# Designing a minibinder against an Hpt domain-containing protein

The target is an Hpt domain-containing protein from a Rhodospirillaceae bacterium, possibly one domain of a longer chain. Hpt domains are helical proteins that pass phosphoryl groups along bacterial signaling pathways.

Target sequence: MAGFKGTGETIVPRIDRSVVESLIGMLGSDSVHAFIAEFLELAGSQRGLLEAAYQSGDNETLYRESHNLVSTAGNLGVKRTSRLADAVQVAVRLEDTEAIGPAVKALLTELDAMVDELPALIDEAVAA

The binder's site lies on target helices, in two stretches: Ser18 to Leu42, and His67 to Leu76. Its center is greasy, with Leu23, Met26, Leu27, Ala34, Phe35, Phe39 and Leu76. Around that lie polar residues such as Ser22, Asn68, Ser71 and Asn75, and the acidic Asp30 and Glu38.

The binder is a 63-residue minibinder with three helices. Helix 1 supplies most of the contacts, helix 2 covers the region around target Phe35, and a short N-terminal loop and the start of helix 3 reach the Ser22 to Leu27 stretch.

Starting design: PLSREEIFFALRRFVFRFARRGGGPEALKKFLYRLKEPARNEGNDELEEFVEELIEELEEMEQ

Modelled complex:
Amino acid sequence: MAGFKGTGETIVPRIDRSVVESLIGMLGSDSVHAFIAEFLELAGSQRGLLEAAYQSGDNETLYRESHNLVSTAGNLGVKRTSRLADAVQVAVRLEDTEAIGPAVKALLTELDAMVDELPALIDEAVAA
Amino acid sequence: PLSREEIFFALRRFVFRFARRGGGPEALKKFLYRLKEPARNEGNDELEEFVEELIEELEEMEQ
Repeated sequence: MAGFKGTGETIVPRIDRSVVESLIGMLGSDSVHAFIAEFLELAGSQRGLLEAAYQSGDNETLYRESHNLVSTAGNLGVKRTSRLADAVQVAVRLEDTEAIGPAVKALLTELDAMVDELPALIDEAVAA
Repeated sequence: PLSREEIFFALRRFVFRFARRGGGPEALKKFLYRLKEPARNEGNDELEEFVEELIEELEEMEQ
């Protein structure tokens, strides 16, 4: 619960449409889908590491994997995932033990949802 | 909207963050090689050159 309250009052969109539309305009839709597919494979691996690290109290791995995900998601315009990963790395860096659990759970929930929804969101941005 | 320079800067950062994760150079080179055909089919010479330069940099890192 704490992680979402710390990011403001509005729901962060799953994608940054300005970034994604710019990528599509420059690279073409096939290339953007290729980058997104590679990101999703990476994020799937990171999901497993984050869950195991949380269950074992391995804060070093929580920090490392969430820090990486902030950047990889952010660079491709995968905005909600980037913001939720940031909440994890901040909670870990500040040693805010009460915030770590909620932040990790929120991130894992978004990672699960976006695997199914992200390709369609890219398709919608292509069609626009 | 992002400028062309900002787009390639973001993509370069994505690539090198991926490579730093470990186990990455060979998987990343395979991904970059897979990008060549879409880039060629879409006539995107700049993306094709970007891909080729990144592959060369990754090979130099492996020395």

None of these proteins was made or tested; the structures and the effects on binding are all computed.

## Ile7Thr

Predicted affinity for the Ile7Thr design stayed about the same as that of the starting design, which remained the running best. Position 7 is in helix 1, where the binder's isoleucine packed against target Ser22 and Met26. Threonine kept Met26 and exchanged Ser22 for Leu23. Threonine is smaller and more polar but still has a methyl group, which may be why the swap cost so little here.

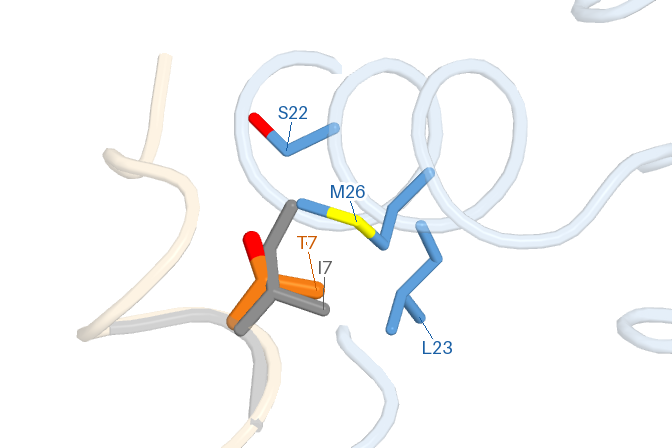
Ile7Thr near target Ser22, Leu23 and Met26, with the old side chain in gray, the new one in orange and the target's residues in blue. In every panel, a dashed line is a polar contact in that particular model; the text goes by what most predictions agree on, which may be fewer bonds.

## Phe31Leu

For binding to the target, Phe31Leu was predicted to be strongly beneficial, and it became the running best. Residue 31 is in helix 2. The binder's phenylalanine had touched target Ala34, Phe35 and Glu38; leucine kept the first two and let go of Glu38. Nearby, binder Leu35 gained Leu27, while Arg34 lost its salt bridge with Glu38 and Glu42 was no longer held close to the like-charged Asp30. A plausible reading is that the smaller, fully aliphatic side chain suits the greasy Ala34 and Phe35 better than a bulky ring.

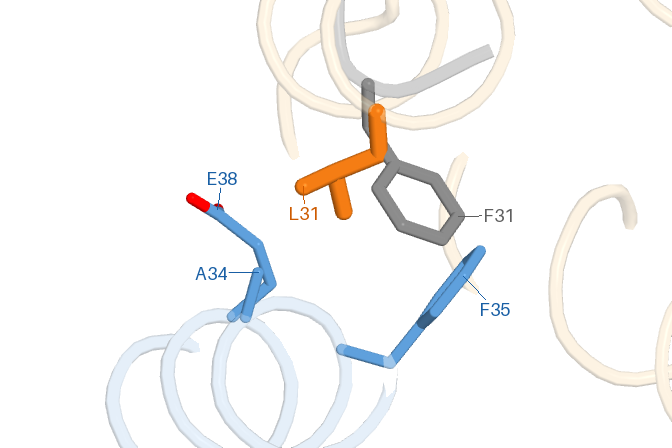
Phe31Leu near target Ala34, Phe35 and Glu38, with the old binder laid onto the new pose.

## Arg17Ile and Arg21Lys

Together, Arg17Ile and Arg21Lys probably impaired binding, according to the model, and the design was not carried forward. Both positions are in helix 1, facing the target's second stretch. Arg17 had made a backbone hydrogen bond to Asn68 and packed on Ser71; isoleucine packed on Thr72 instead. Lys21 kept the salt bridge with Glu65 and the contact with Asn68, but lost Leu42 and came close to the like-charged Arg64. Trading a charged side chain for a greasy one in this polar area may have hurt, though the pair cannot be separated.

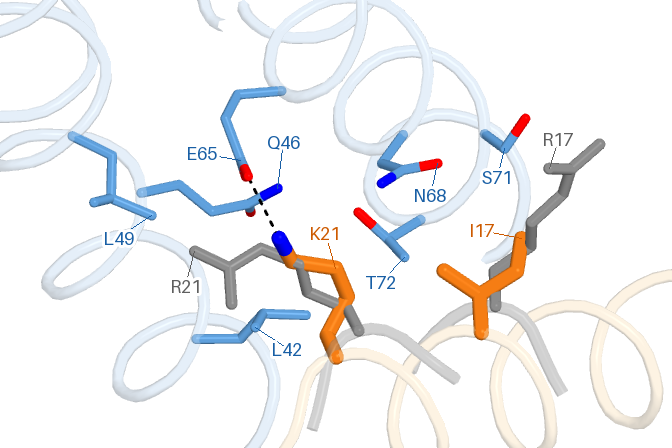
Arg17Ile and Arg21Lys near target Leu42, Gln46, Leu49, Glu65, Asn68, Ser71 and Thr72.

## Leu31Phe and Lys36Arg

Per the model, binding after Leu31Phe and Lys36Arg moved far downward relative to the running best, which was kept. The first mutation restored the original phenylalanine in helix 2. It packed on target Phe35 and Glu38 but not Ala34, and the Arg34 salt bridge with Glu38 returned, as did the closeness of Glu42 to Asp30. Residue 36 had no steady contact with the target as either lysine or arginine. The result agrees with the earlier preference for leucine at position 31, and suggests that the regained salt bridge does not make up for the bulkier ring.

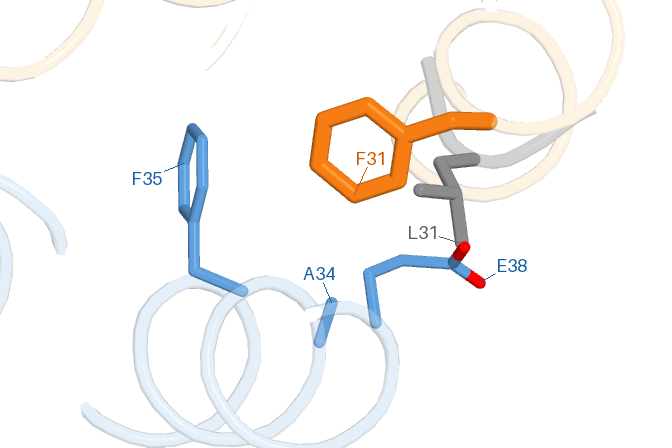
Leu31Phe near target Ala34, Phe35 and Glu38, with the old binder laid onto the new pose.

## Leu2Val

Leu2Val was predicted to be unfavorable for binding, by a plain margin, and the running best stood. Leu2 sits in the N-terminal loop, where it packed on target Val19 and Ser22 and made a backbone hydrogen bond to Ser22. Valine packed on Ser18 and Val19, and both the Ser22 contact and the hydrogen bond were gone. Ile7 picked up Leu23, evidently not enough to compensate. Valine is also greasy but shorter, so lost reach is a likely part of the cost.

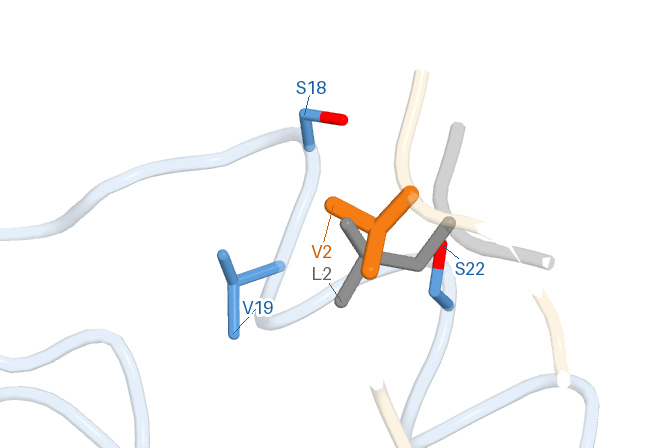
Leu2Val near target Ser18, Val19 and Ser22.

## Phe14Arg

Looking at Phe14Arg, the predicted binding verdict was strongly unfavorable, and the mutation was dropped. Phe14, in the middle of helix 1, packed on target Phe35, Phe39, Thr72 and Leu76, a largely greasy pocket. The arginine design was not placed reliably against the target, so its new contacts cannot be described. Since this was a single change, the loss belongs to position 14, and putting a positive charge where an aromatic ring had sat among greasy residues is the probable reason.

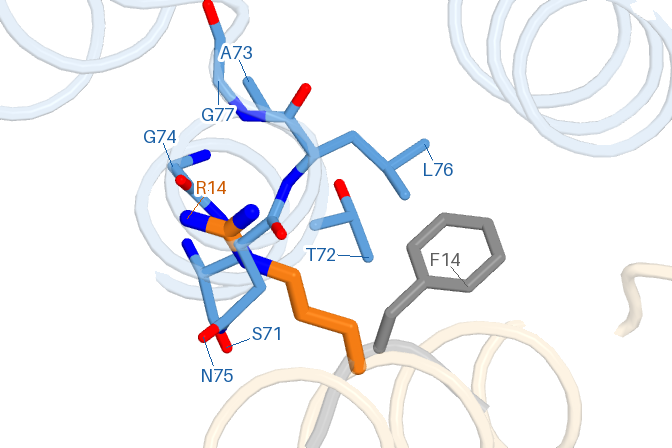
Phe14Arg near target Ser71 to Gly77, with the variant laid onto the earlier design's pose.

## Phe8Met and Leu31Thr

Predicted affinity for the design with Phe8Met and Leu31Thr went down by a large amount, so the running best was unchanged. Phe8, in helix 1, packed on target Met26; Leu31, in helix 2, packed on Ala34 and Phe35. The model gave no trustworthy placement for the double mutant, leaving the new contacts unknown. Threonine is more polar than leucine and so a poorer match for Ala34 and Phe35, but the methionine may share the blame.

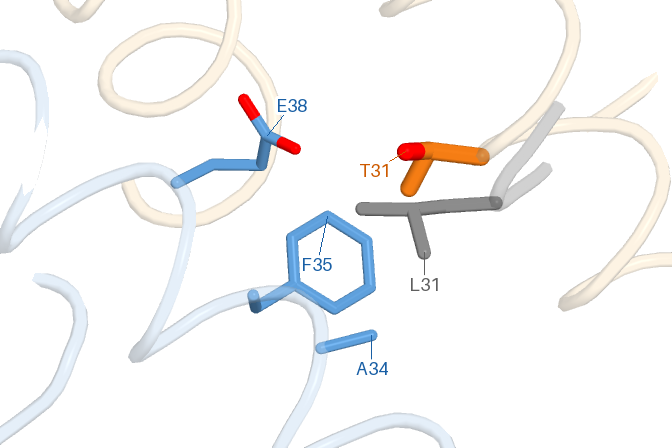
Leu31Thr near target Ala34, Phe35 and Glu38, with the variant laid onto the earlier design's pose.

## Phe18Leu and Arg21Tyr

For binding to the target, the combination of Phe18Leu and Arg21Tyr was predicted to be harmful, and it was set aside. Both residues are in helix 1. Leu18 held the same target residues as Phe18, Glu38 and Leu42. Tyr21 gave up Leu42 and the Glu65 salt bridge, keeping Asn68 and adding a hydrogen bond to it. Elsewhere, Arg17 exchanged its backbone hydrogen bond to Asn68 for packing on Thr72, and Leu35 lost Leu27. The missing salt bridge is one possible cause, but this design does not show which mutation did the damage.

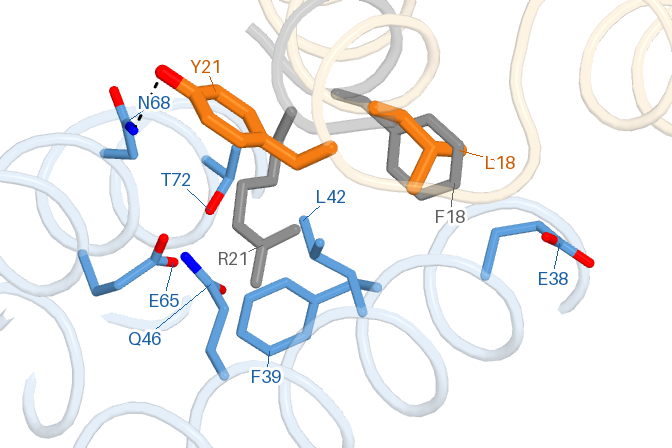
Phe18Leu and Arg21Tyr near target Glu38, Phe39, Leu42, Gln46, Glu65, Asn68 and Thr72.

## Arg13Asp and Leu47Ala

Arg13Asp and Leu47Ala together probably impaired binding, in the model's estimate, and the running best was retained. Arg13, in helix 1, had made only slight contact with target Ser71 and Asn75; aspartate packed on Asn75 and hydrogen-bonded to it. Leu47, at helix 3, had packed on Met26, and alanine touched Leu27 instead. In helix 2, Leu31 moved from Ala34 and Phe35 to Glu38. Alanine's small side chain offers less greasy surface, which may outweigh the new hydrogen bond, though the two effects were not isolated.

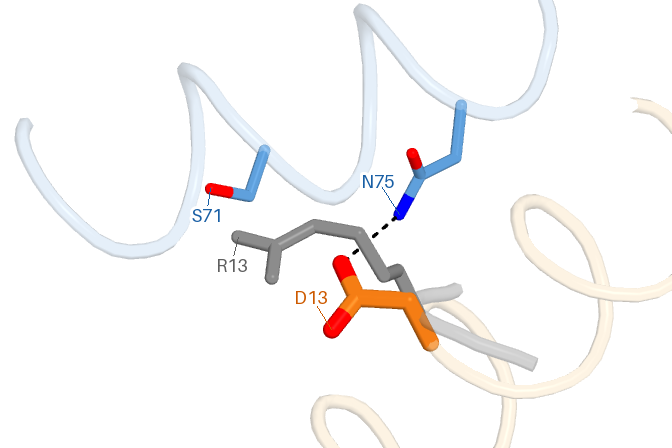
Arg13Asp near target Ser71 and Asn75.

## Phe8Gly and Arg17Tyr

Per the model, binding after Phe8Gly and Arg17Tyr moved far downward from the running best, which stayed in place. Phe8 had packed on target Met26, while Arg17 had packed on Ser71 and made its backbone hydrogen bond to Asn68. No dependable pose came out for the variant. Glycine has no side chain to cover Met26 and also tends to loosen a helix, so it is a likely contributor; the tyrosine's share is unknown.

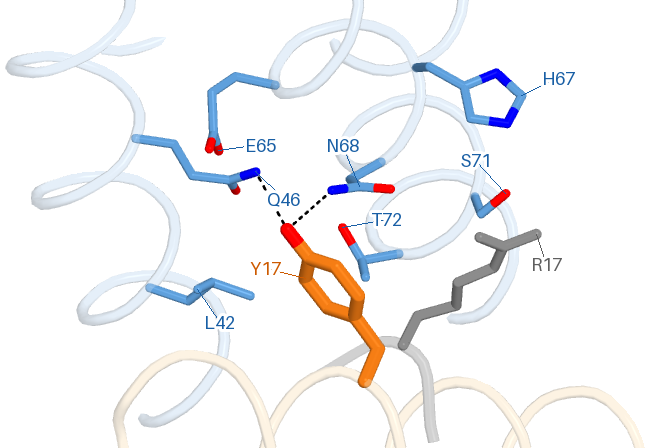
Arg17Tyr near target Leu42, Gln46, Glu65, His67, Asn68, Ser71 and Thr72.

## Leu47Gln

Leu47Gln was predicted to be unfavorable for binding, by a plain margin, and was not kept. Leucine at this helix 3 position packed on target Met26, and so did glutamine. The contact list therefore hardly changed, but its chemistry did: a polar amide now lay against a greasy methionine, which is probably a weaker match.

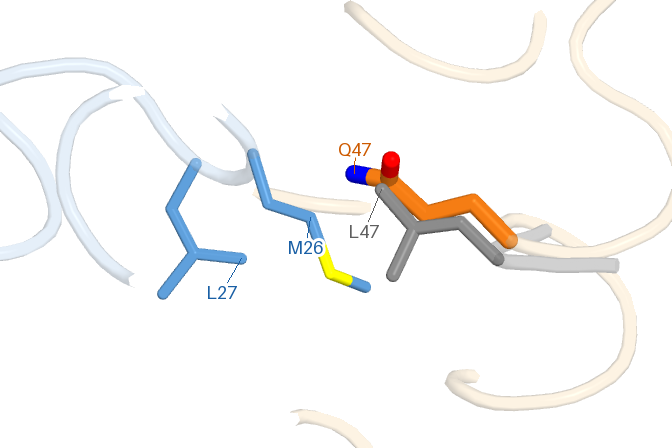
Leu47Gln near target Met26 and Leu27.

## Leu2Gln and Phe14Arg

Looking at Leu2Gln together with Phe14Arg, the predicted binding verdict was strongly unfavorable, and the running best did not change. Leu2 had packed on target Val19 and Ser22, with its backbone hydrogen bond to Ser22, and Phe14 had filled the pocket of Phe35, Phe39, Thr72 and Leu76. The variant's position on the target was too uncertain to read. Phe14Arg alone had already brought a large predicted loss, so this pair says little about glutamine at position 2.

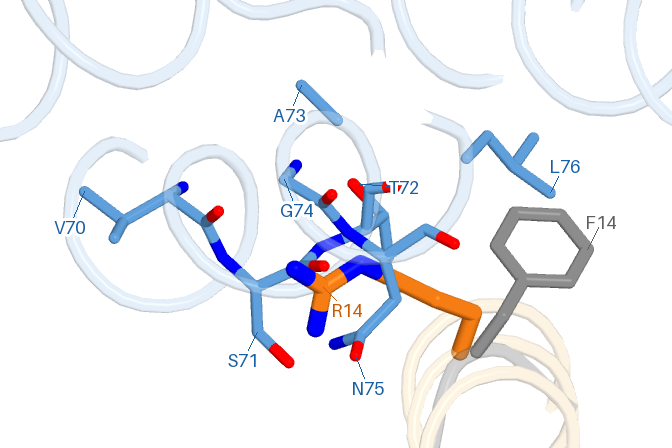
Phe14Arg near target Val70 to Leu76, with the variant laid onto the earlier design's pose.

## Leu2Gln

Predicted affinity for the Leu2Gln design went down sharply, and the running best was carried on. This was the loop mutation by itself, at the residue that had packed on target Val19 and Ser22. The model could not settle on a pose, so the fate of the backbone hydrogen bond to Ser22 is unknown. Glutamine is about as long as leucine but polar, which suggests that greasiness matters here as well as reach.

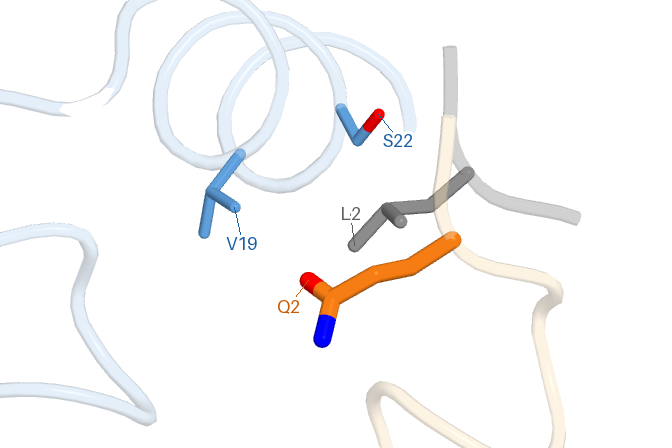
Leu2Gln near target Val19 and Ser22.

## Ile7Lys and Arg21Val

For binding to the target, Ile7Lys with Arg21Val was predicted to be severely harmful, and the design was discarded. Ile7 had packed on target Ser22 and Met26; Arg21 had packed on Leu42, Glu65 and Asn68 and formed a salt bridge with Glu65. The new contacts could not be assigned with any confidence. Lysine puts a charge beside Met26, and valine cannot form the salt bridge; either could contribute.

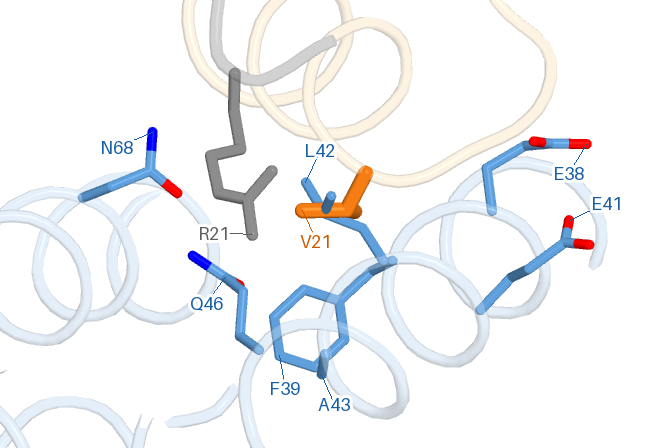
Arg21Val near target Glu38, Phe39, Glu41, Leu42, Ala43, Gln46 and Asn68, with the variant laid onto the earlier design's pose.

## Arg13Leu and Phe14Tyr

Arg13Leu and Phe14Tyr probably impaired binding severely, as the model saw it, and the running best was kept. Arg13 had only grazed target Ser71 and Asn75, whereas Phe14 was buried against Phe35, Phe39, Thr72 and Leu76. The resulting pose was unreliable. Tyrosine keeps the ring but adds a polar hydroxyl, which may be unwelcome in that pocket, although Arg13Leu could also have played a part.

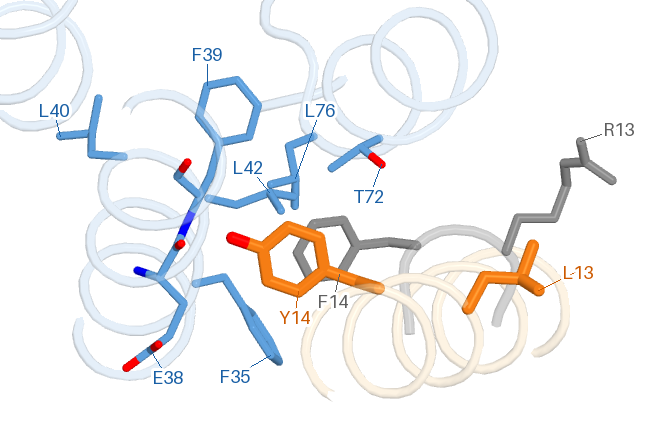
Arg13Leu and Phe14Tyr near target Phe35, Glu38, Phe39, Leu40, Leu42, Thr72 and Leu76.

## Arg13Ala and Phe14Asp

Per the model, binding after Arg13Ala and Phe14Asp moved far downward relative to the running best, which remained the reference. The same two helix 1 positions were involved, and again no firm placement emerged. Aspartate is small and negatively charged, a poor replacement for a ring packed on target Phe35, Phe39 and Leu76, so it is the likelier source of the loss, though not a proven one.

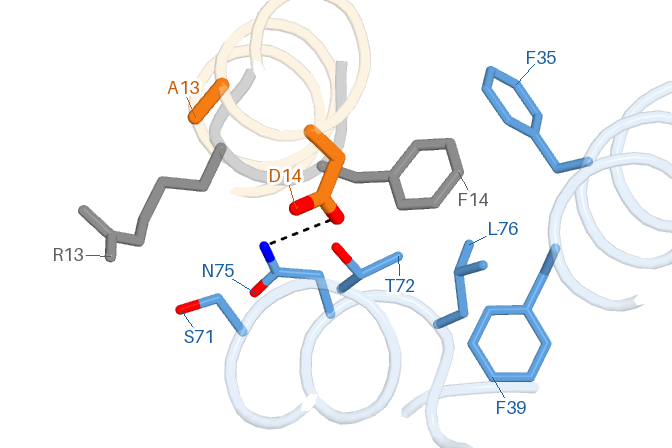
Arg13Ala and Phe14Asp near target Phe35, Phe39, Ser71, Thr72, Asn75 and Leu76.

## Arg21Tyr and Ala39Asn

Arg21Tyr with Ala39Asn was predicted to be favorable for binding, by a plain margin, and this design became the running best. Tyr21 packed on target Asn68 but gave up Leu42 and the Glu65 salt bridge. Arg17 packed on Asn68 and Thr72 while losing its backbone hydrogen bond to Asn68. Residue 39, in a loop, had no steady target contact before or after. These contacts do not account for the gain, and the credit cannot be divided. The result does show that the salt bridge is dispensable in this setting.

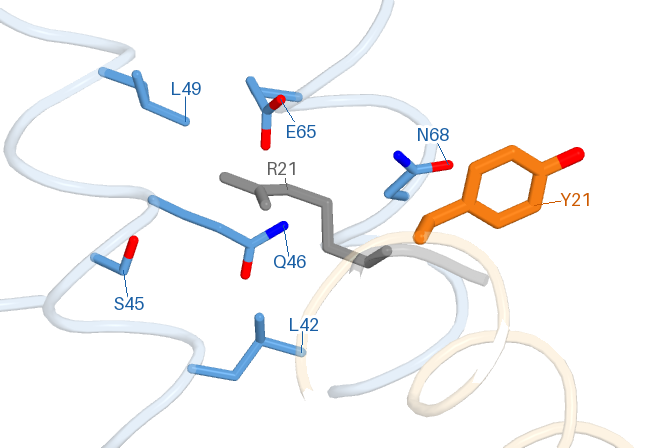
Arg21Tyr near target Leu42, Ser45, Gln46, Leu49, Glu65 and Asn68.

## Leu32Phe and Arg34Leu

Looking at Leu32Phe and Arg34Leu, the predicted binding verdict was strongly unfavorable, and neither mutation was carried forward. Both are in helix 2. Leu32 had only brushed target Phe35, and phenylalanine packed on it more fully. Residue 34 had no steady contact as arginine or leucine. Leu47 lost its hold on Met26. An added aromatic contact thus came with a much worse prediction, and the contacts give no clear reason for the size of the drop.

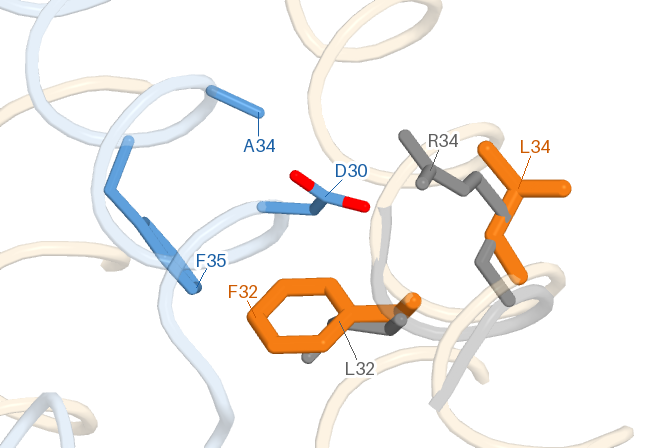
Leu32Phe and Arg34Leu near target Asp30, Ala34 and Phe35.

## Ala10Arg and Leu35Ile

Predicted affinity for the design with Ala10Arg and Leu35Ile went up by a plain margin, making it the running best. Ala10, in helix 1, had packed only on target Asn75. Arginine packed on Val19 and Asn75, and its side chain hydrogen-bonded to the backbone of Gly74. In helix 2, Ile35 kept Phe35 and exchanged Leu27 for Ser31, while binder Leu11 gained Phe35. Arginine's longer, polar side chain probably helps by reaching more of the target, but the isoleucine's share was not isolated.

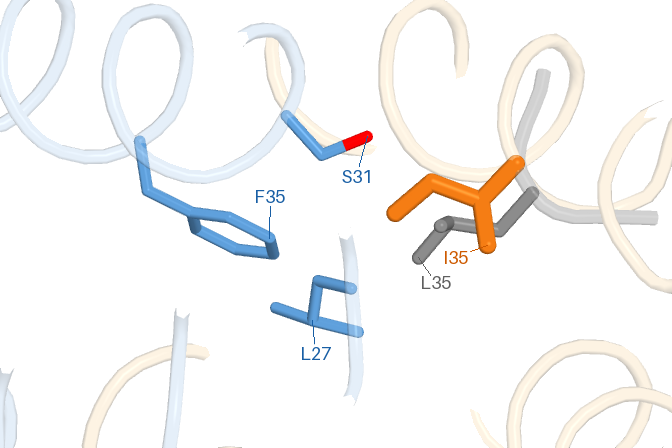
Leu35Ile near target Leu27, Ser31 and Phe35.

The last design is the best of the run, with a large predicted improvement over the start. It carries Ala10Arg, Arg21Tyr, Phe31Leu, Leu35Ile and Ala39Asn.

Final design: PLSREEIFFRLRRFVFRFARYGGGPEALKKLLYRIKEPNRNEGNDELEEFVEELIEELEEMEQ

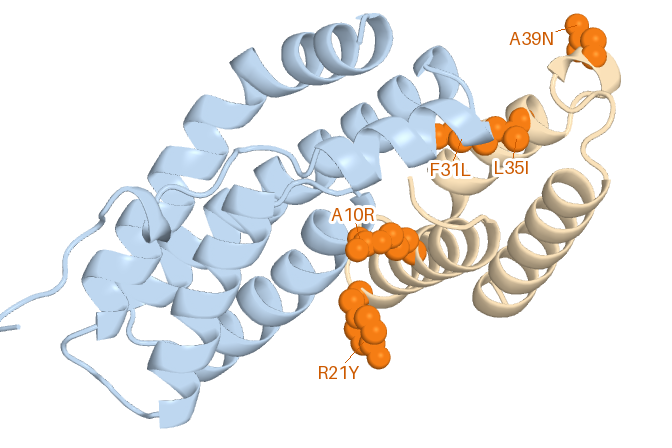
The whole final complex, with the target in pale blue, the binder in pale orange and the side chains that differ from the start as orange spheres.

## What this target wants from a binder

The predictions favor a greasy core with polar contacts at its edge. Binder position 14 should stay phenylalanine, packed among target Phe35, Phe39, Thr72 and Leu76: arginine alone was predicted to be very costly, and the designs with tyrosine or aspartate there did no better, though each also changed Arg13. Position 2 favors leucine, since valine was predicted to be worse and glutamine much worse. Position 47 also favors leucine over glutamine against Met26.

Position 31 favors leucine beside Ala34 and Phe35. Phenylalanine was predicted to be clearly inferior, and threonine fared badly in a paired change. Position 7 tolerated threonine in the starting design, but lysine appeared in a design that fell sharply, so a charge there looks risky. Phe8 is best left facing Met26, with the caution that it was changed only alongside other residues.

Toward target Asn68 to Asn75, polar reach seems useful. Arginine at position 10 and tyrosine at position 21 both belong to the best design, yet each arrived with a partner, and tyrosine 21 also appeared in a design that lost ground. Arg17 is a sensible residue to keep, on similarly shared evidence.

What to avoid, on these predictions, is charge or added polarity in the greasy core, shortened side chains at positions 2 and 47, and the assumption that one more contact or salt bridge must help. Several designs gained such contacts and were still predicted to bind less well.